# Shaping a nanobody against a tail assembly chaperone

The target is a tail assembly chaperone, or possibly one domain of it: MSDPKDHIEIKQDGETREIFMSFGLLNEITTMMGEPATAASVYFAPELRERVLLAALHQRSKTGKIQELLASLDDVDISISDMEELLAWEVDHAIGFFARSMERVVKTKGALEDLTRGASSLIGSQGSASKKQSSGR

The starting nanobody, numbered sequentially along its chain, is: EVQLLESGGGLVQPGGSLRLSCAASGRKLLQFDVAWFRQAPGKERELVSEIIGYNNTNYADSVKGRFTISRDNSKNTLYLQMNSLKPEDTAVYYCNAYLPYSDKNFNYWGQGTLVTVSS

All structures and binding outcomes here are computed predictions, and none has been measured.

## The nanobody's three loops

What does Leu30Gln/Ser102Leu do to the starting nanobody, whose position on the target is too uncertain to assign contacts to either residue? The pair, in CDR1 and CDR3, is predicted to weaken binding. This candidate has no reliable placement either, so contacts cannot explain the loss, and the starting design remains the incumbent.

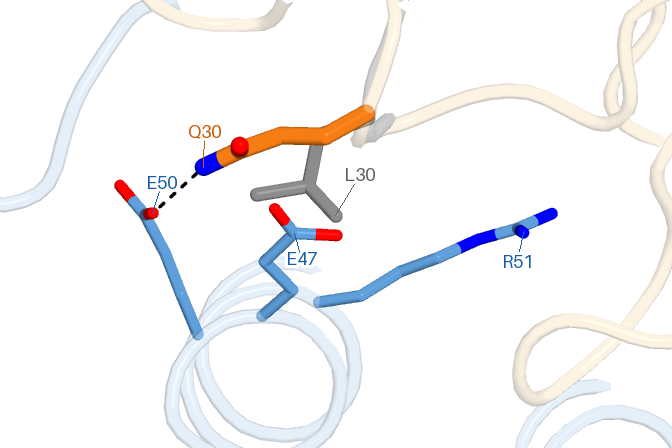
Leu30Gln near target Glu47, Glu50 and Arg51, with the old side chain gray, the new one orange and target residues blue. Throughout, dashed lines are the polar contacts of just the one model drawn; the discussion ignores those that don't recur across predictions.

How does Arg27Trp fare, replacing a CDR1 arginine that also has no assignable partner? The model predicts stronger binding, and this candidate becomes the incumbent. The nanobody now has a defined pose, with Trp27 resting on target Leu69 and Ala71. A broad aromatic ring probably suits this nonpolar stretch of loop better than a flexible, charged side chain.

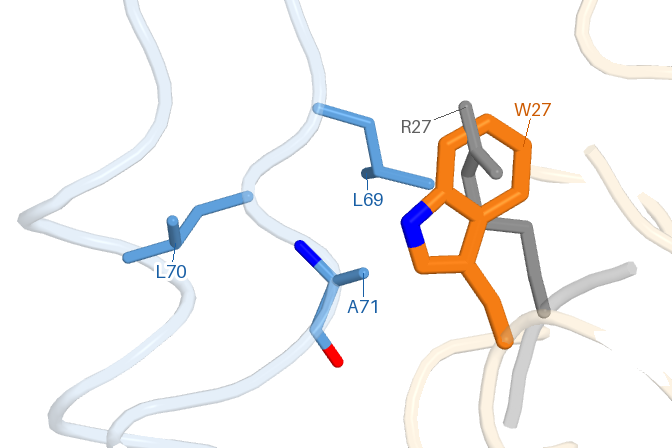
Arg27Trp with target Leu69, Leu70 and Ala71.

What about Tyr54Ile/Asn56Val in CDR2, where Tyr54 lies against target Glu47 and Leu48 and Asn56 has no consistent partner? Binding is predicted to weaken, and the incumbent stays. The candidate cannot be placed reliably. Isoleucine may cover the target helix less well than a tyrosine ring, though the valine could also be responsible.

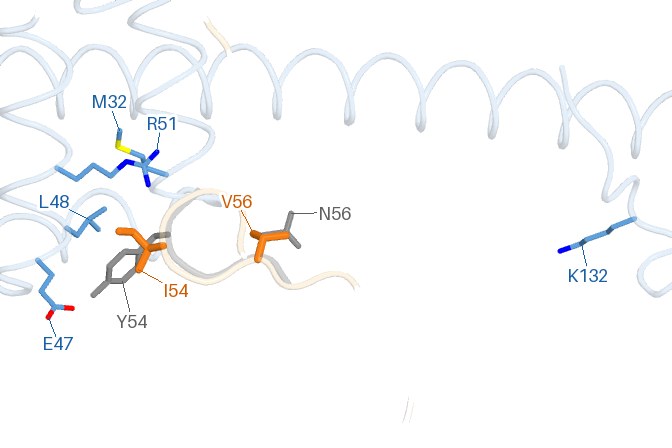
Tyr54Ile/Asn56Val with target Met32, Glu47, Leu48, Arg51 and Lys132.

## The target's C-terminus and the loop around Leu69

Does Ala35Asp/Asn96Arg matter, given that the nanobody's Ala35 grazes target Arg137 and its Asn96 hydrogen-bonds to it? Predicted binding is essentially unchanged, so the replacements are not kept. Neither new residue holds a steady contact. The nanobody's Phe37 also leaves Arg137, and its Lys104 leaves target Gln67. Arg137 ends the target chain and may be too mobile to contribute much.

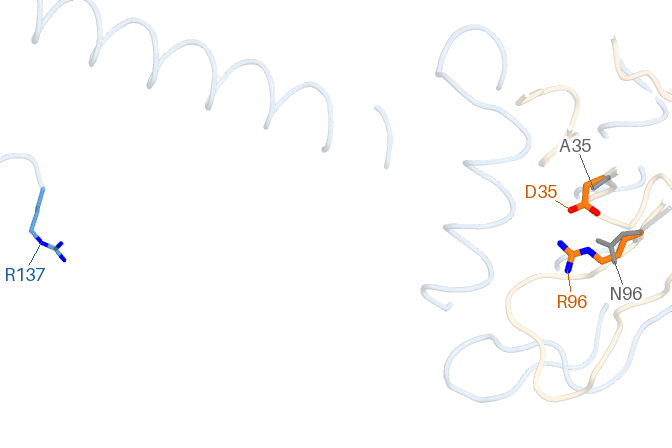
Ala35Asp/Asn96Arg with target Arg137.

What happens with Gln31Met/Leu99Met? In CDR1, Gln31 touches target Leu54 and hydrogen-bonds to His58 and the backbone of Leu70 and Ala71, while Leu99 in CDR3 sits on target Ile66 and Leu69. The pair is predicted to strengthen binding and joins Trp27 in the incumbent.

Met31 gives up the hydrogen bonds and packs against His58 and Ala71. Met99 keeps the leucine's partners, and the nanobody's Phe106 gains contact with target Gln67. Flexible, nonpolar methionines may fit this largely hydrophobic surface more closely, but their separate contributions are unknown.

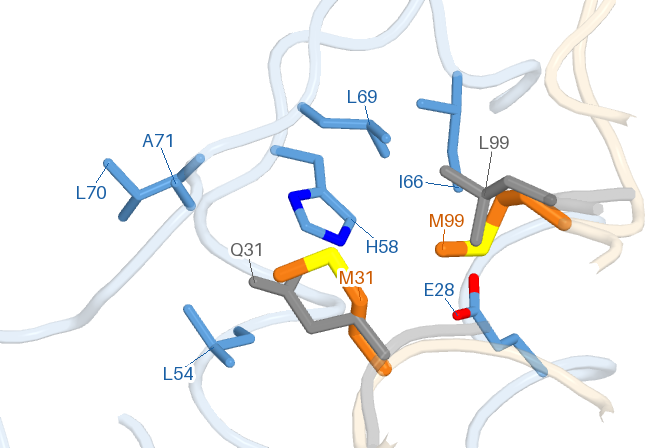
Gln31Met/Leu99Met with target Leu54, His58, Ile66, Leu69, Leu70 and Ala71.

## Where CDR3 meets helix and strand

How does the nanobody take Tyr54Pro/Tyr101Phe? Its Tyr54 covers target Met32, Glu47 and Leu48, while its Tyr101 packs against Asn27 and Glu28 on a target helix and shares a backbone hydrogen bond with Ile66 on a strand. Predicted binding falls sharply, and the candidate is dropped. No dependable pose remains. Proline removes an aromatic ring and constrains the CDR2 backbone, making it a likelier cause than the loss of one hydroxyl at 101.

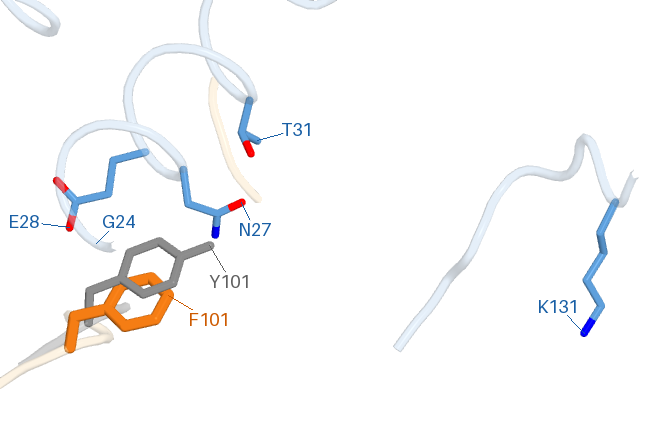
Tyr101Phe with target Gly24, Asn27, Glu28 and Thr31.

And Tyr101Phe/Phe106Met, which pairs the same replacement at 101 with one at a CDR3 ring lying on target Gln67 and Leu69? This combination is expected to weaken binding, leaving the incumbent in place. Phe101 preserves the tyrosine's contacts, which supports the suspicion of proline in the previous candidate.

Met106 keeps only Leu69. The nanobody's Met31 gains Leu69, but its Ser102 and Lys104 stop packing on target Ile66 and Gln67. A looser fit along the strand may explain the loss, although the missing hydroxyl could contribute.

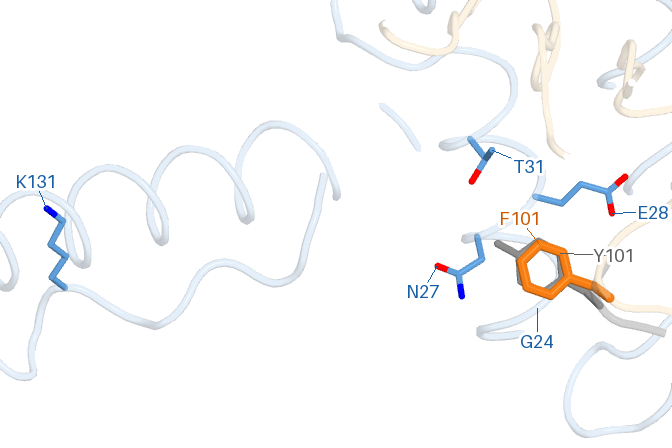
Tyr101Phe, here paired with Phe106Met, with target Asn27, Glu28 and Thr31.

What comes of Met99Lys/Tyr101His, replacing the methionine on target Ile66 and Leu69 along with the tyrosine on Asn27 and Glu28? The prediction is weaker binding, so neither is adopted. The model can no longer settle on a pose. Burying a charged lysine against two hydrophobic side chains is plausibly costly, but the histidine's share cannot be separated.

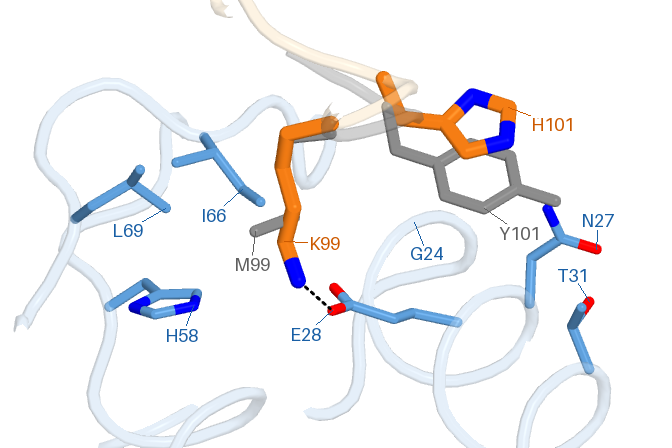
Met99Lys/Tyr101His with target Asn27, Glu28, Ile66 and Leu69.

Where does Pro100Ser/Phe106Tyr lead, when Pro100 only brushes target Ile66 and Lys131 and Phe106 rests on Gln67 and Leu69? It is predicted to weaken binding and is set aside. Ser100 has no stable partner, and Tyr106 retains only Leu69. The nanobody's Phe32 also loses Leu69, and its Lys104 loses Gln67. Serine may loosen a loop that proline braces, or tyrosine, like methionine, may fit the strand less well than phenylalanine.

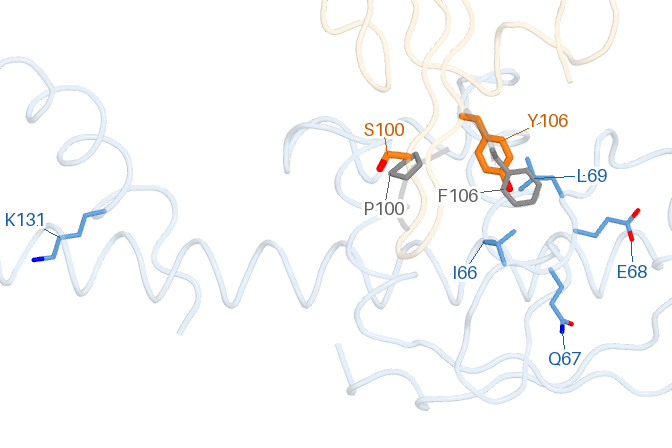
Pro100Ser/Phe106Tyr with target Ile66, Gln67, Leu69 and Lys131.

## Around target Arg51 and Lys65

What is the effect of Asp33Gln/Asp103Ala? Asp33 in CDR1 forms a salt bridge with target Arg51, and Asp103 in CDR3 lies against Lys65 while its backbone hydrogen-bonds to that of Ile66. A large drop in binding is predicted, and the incumbent stands. The candidate has no trustworthy pose. Both replacements remove a negative charge beside a positive target residue, which probably accounts for the drop, though either could dominate.

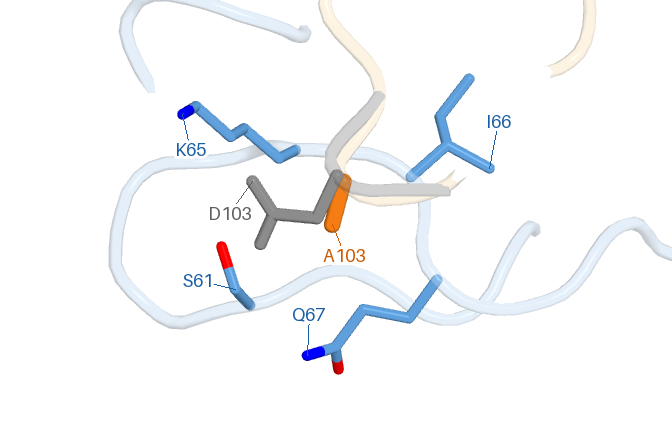
Asp103Ala with target Ser61, Lys65, Ile66 and Gln67.

Does a change as small as Leu30Ile register, where the CDR1 leucine packs against target Glu47 and Arg51 and its backbone hydrogen-bonds to Arg51? It is predicted to weaken binding, so leucine stays. Ile30 keeps both interactions with Arg51 but loses Glu47. Isoleucine branches closer to the backbone, which may limit its reach along the target helix.

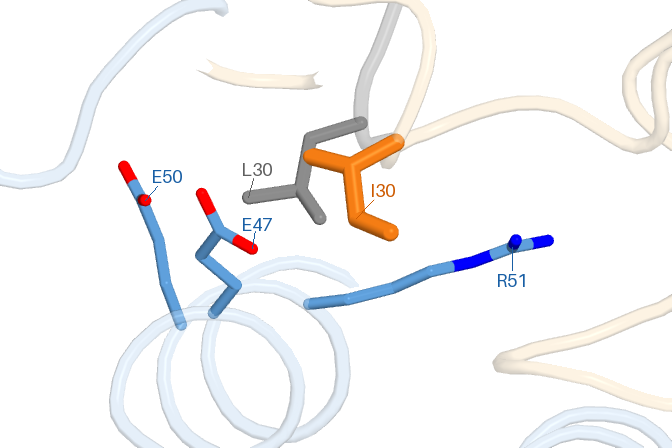
Leu30Ile with target Glu47, Glu50 and Arg51.

What about Asn96Asp/Tyr101Leu, with Asn96 now lacking a steady partner and Tyr101 still on target Asn27, Glu28 and the Ile66 backbone? Computed binding weakens, and the pair is discarded. Asp96 finds no partner. Leu101 touches Gly24 and Asn27 but loses Glu28 and the backbone bond.

The nanobody's Ser102 also loses its hydrogen bond to the Ile66 backbone and its Lys104 leaves Gln67, while its Met31 gains Leu69. CDR3 seems to sit less securely on the strand, perhaps because leucine suits the polar surroundings poorly, though Asp96 may play a part.

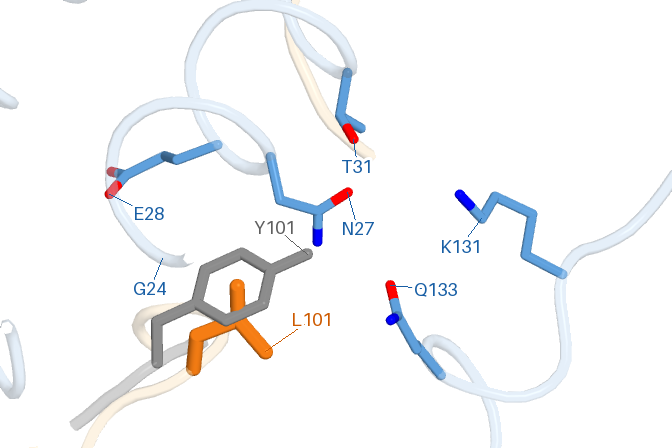
Tyr101Leu with target Gly24, Asn27, Glu28 and Thr31.

How does Leu30Phe/Tyr101Glu compare, replacing the leucine on target Glu47 and Arg51 and the same CDR3 tyrosine? Binding is predicted to strengthen, and both replacements enter the incumbent. Phe30 packs on target Glu50 and Arg51 and keeps the backbone hydrogen bond.

Glu101 lies against target Gly24 and Glu28, hydrogen-bonds to Asn27 and forms a salt bridge with Lys65. It retains the backbone bond to Ile66, although the nanobody's Ser102 loses its own. Glutamate offers a charge pairing that tyrosine, phenylalanine, histidine and leucine cannot, a plausible source of the gain, but the larger ring at 30 may help too.

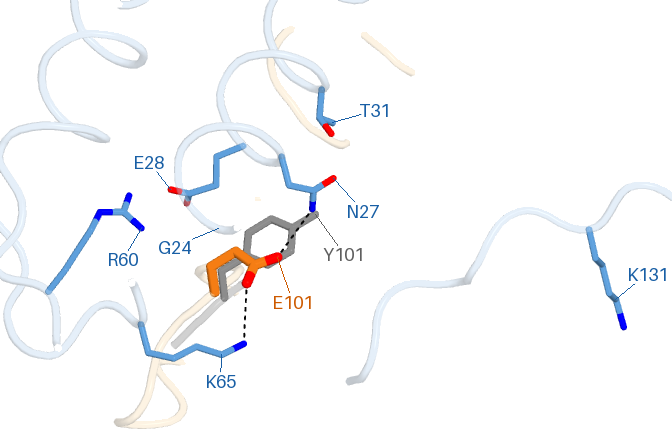
Tyr101Glu with target Gly24, Asn27, Glu28 and Lys65.

## The margins of the interface

Does Asn105Asp make a difference at a CDR3 position with no steady target contact? It is predicted to weaken binding greatly, and asparagine is retained. Asp105 has no consistent partner either, so contacts do not explain the result. The added charge might disturb the loop's shape.

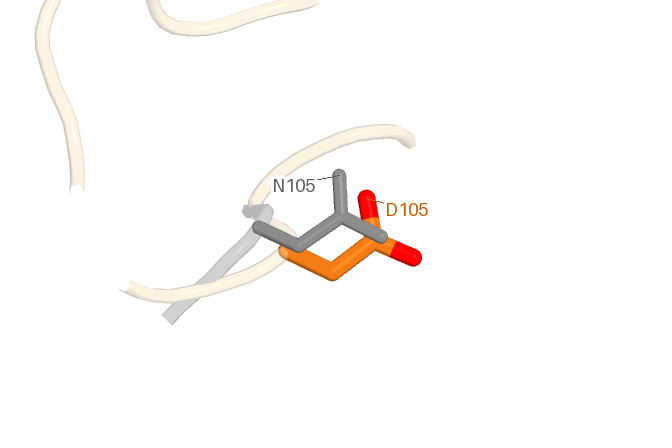
A close-up of Asn105Asp, with no target residue near enough to be drawn.

What follows from Val34Glu/Asn55Asp, where Val34 in CDR1 just reaches target Arg137 and Asn55 in CDR2 has no lasting contact? The model predicts stronger binding, making this candidate the incumbent. Glu34 still only grazes Arg137, and Asp55 remains unpartnered.

Elsewhere, the nanobody's Phe30 shifts its packing from target Arg51 to Glu47, and its Gly53 loses a backbone hydrogen bond to Arg51. These changes offer no clear explanation, though longer-range attraction to the target's positive residues is possible.

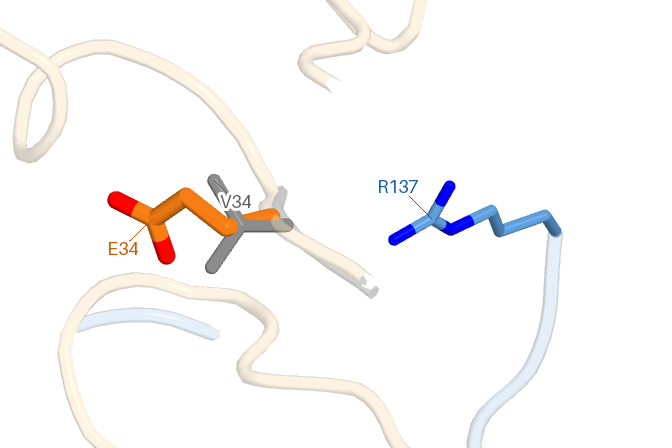
Val34Glu with target Arg137.

## The helix carrying Glu47 and Arg51

What does Phe30Pro/Asp33Pro do, when Phe30 rests on target Glu47 and Glu50, its backbone hydrogen-bonds to Arg51, and Asp33 makes the salt bridge to that arginine? Predicted binding weakens drastically, so the incumbent is kept. The candidate lacks a reliable pose. The prolines remove both a ring and a charge, and probably distort the CDR1 backbone as well.

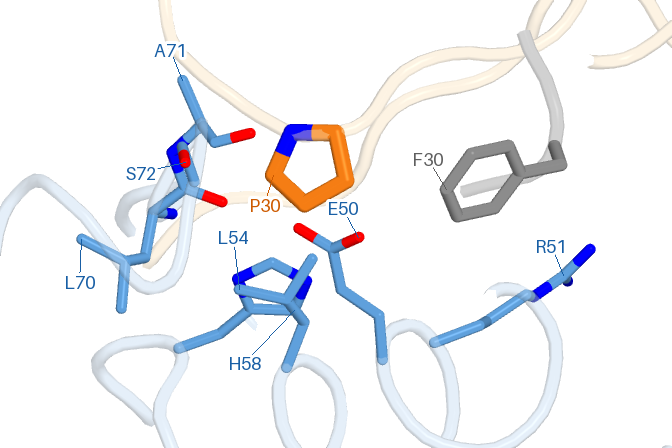
Phe30Pro laid onto the incumbent's pose, with target Glu50, Arg51, Leu54 and His58.

And Tyr54His/Pro100Asp, replacing the CDR2 tyrosine on target Glu47 and Leu48 and the CDR3 proline that now touches Glu28? Much weaker binding is predicted, and the pair is not carried forward. The placement again becomes uncertain. Histidine offers less nonpolar surface than tyrosine, while aspartate would free the backbone and bring a negative charge near Glu28. Either could be responsible.

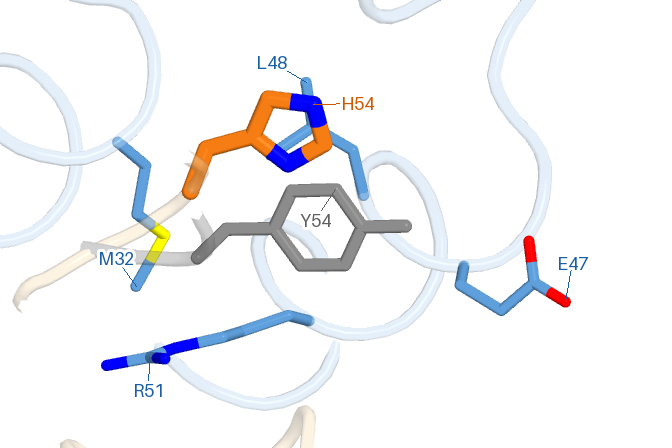
Tyr54His laid onto the incumbent's pose, with target Met32, Glu47, Leu48 and Arg51.

## What this target wants from a binder

The best design carries Arg27Trp/Leu30Phe/Gln31Met/Val34Glu/Asn55Asp/Leu99Met/Tyr101Glu. It has a confidently modelled interface and is predicted to bind far more strongly than the starting nanobody.

Its sequence is: EVQLLESGGGLVQPGGSLRLSCAASGWKLFMFDEAWFRQAPGKERELVSEIIGYDNTNYADSVKGRFTISRDNSKNTLYLQMNSLKPEDTAVYYCNAYMPESDKNFNYWGQGTLVTVSS

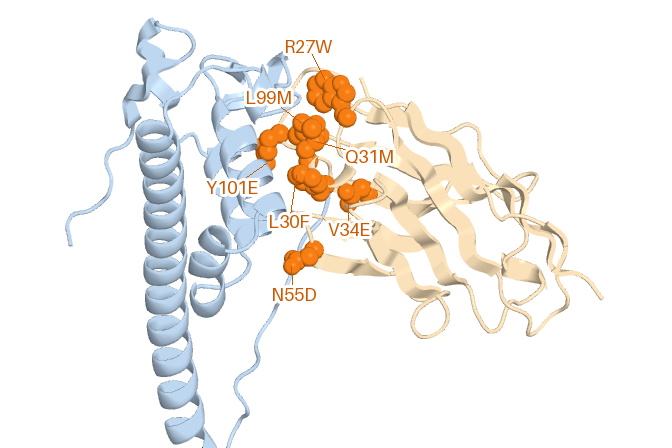
The whole final complex, with the target pale blue, the nanobody pale orange and side chains that differ from the start as orange spheres.

The predictions favor large nonpolar side chains over the target's Ile66, Leu69 and Ala71, supplied by the nanobody's Trp27, Met31, Phe32, Met99 and Phe106. Of the gains, only Trp27 is established on its own. They also favor aromatic rings on the target helix around Glu47, where the nanobody places Phe30 and Tyr54.

Acidic residues are favored opposite the target's positive charges, with nanobody Asp33 at Arg51, and Glu101 and Asp103 at Lys65. CDR3 should keep its backbone hydrogen bond to target Ile66, while contacts with Arg137 appear more dispensable. Glu34 and Asp55 help as a pair in the model, for unclear reasons.

The predictions argue against isoleucine at nanobody position 30 and aspartate at 105, each tested alone. Paired replacements also caution against prolines at 30, 33 or 54, lysine at 99, removing the acids at 33 and 103, and replacing Tyr54, Pro100 or Phe106.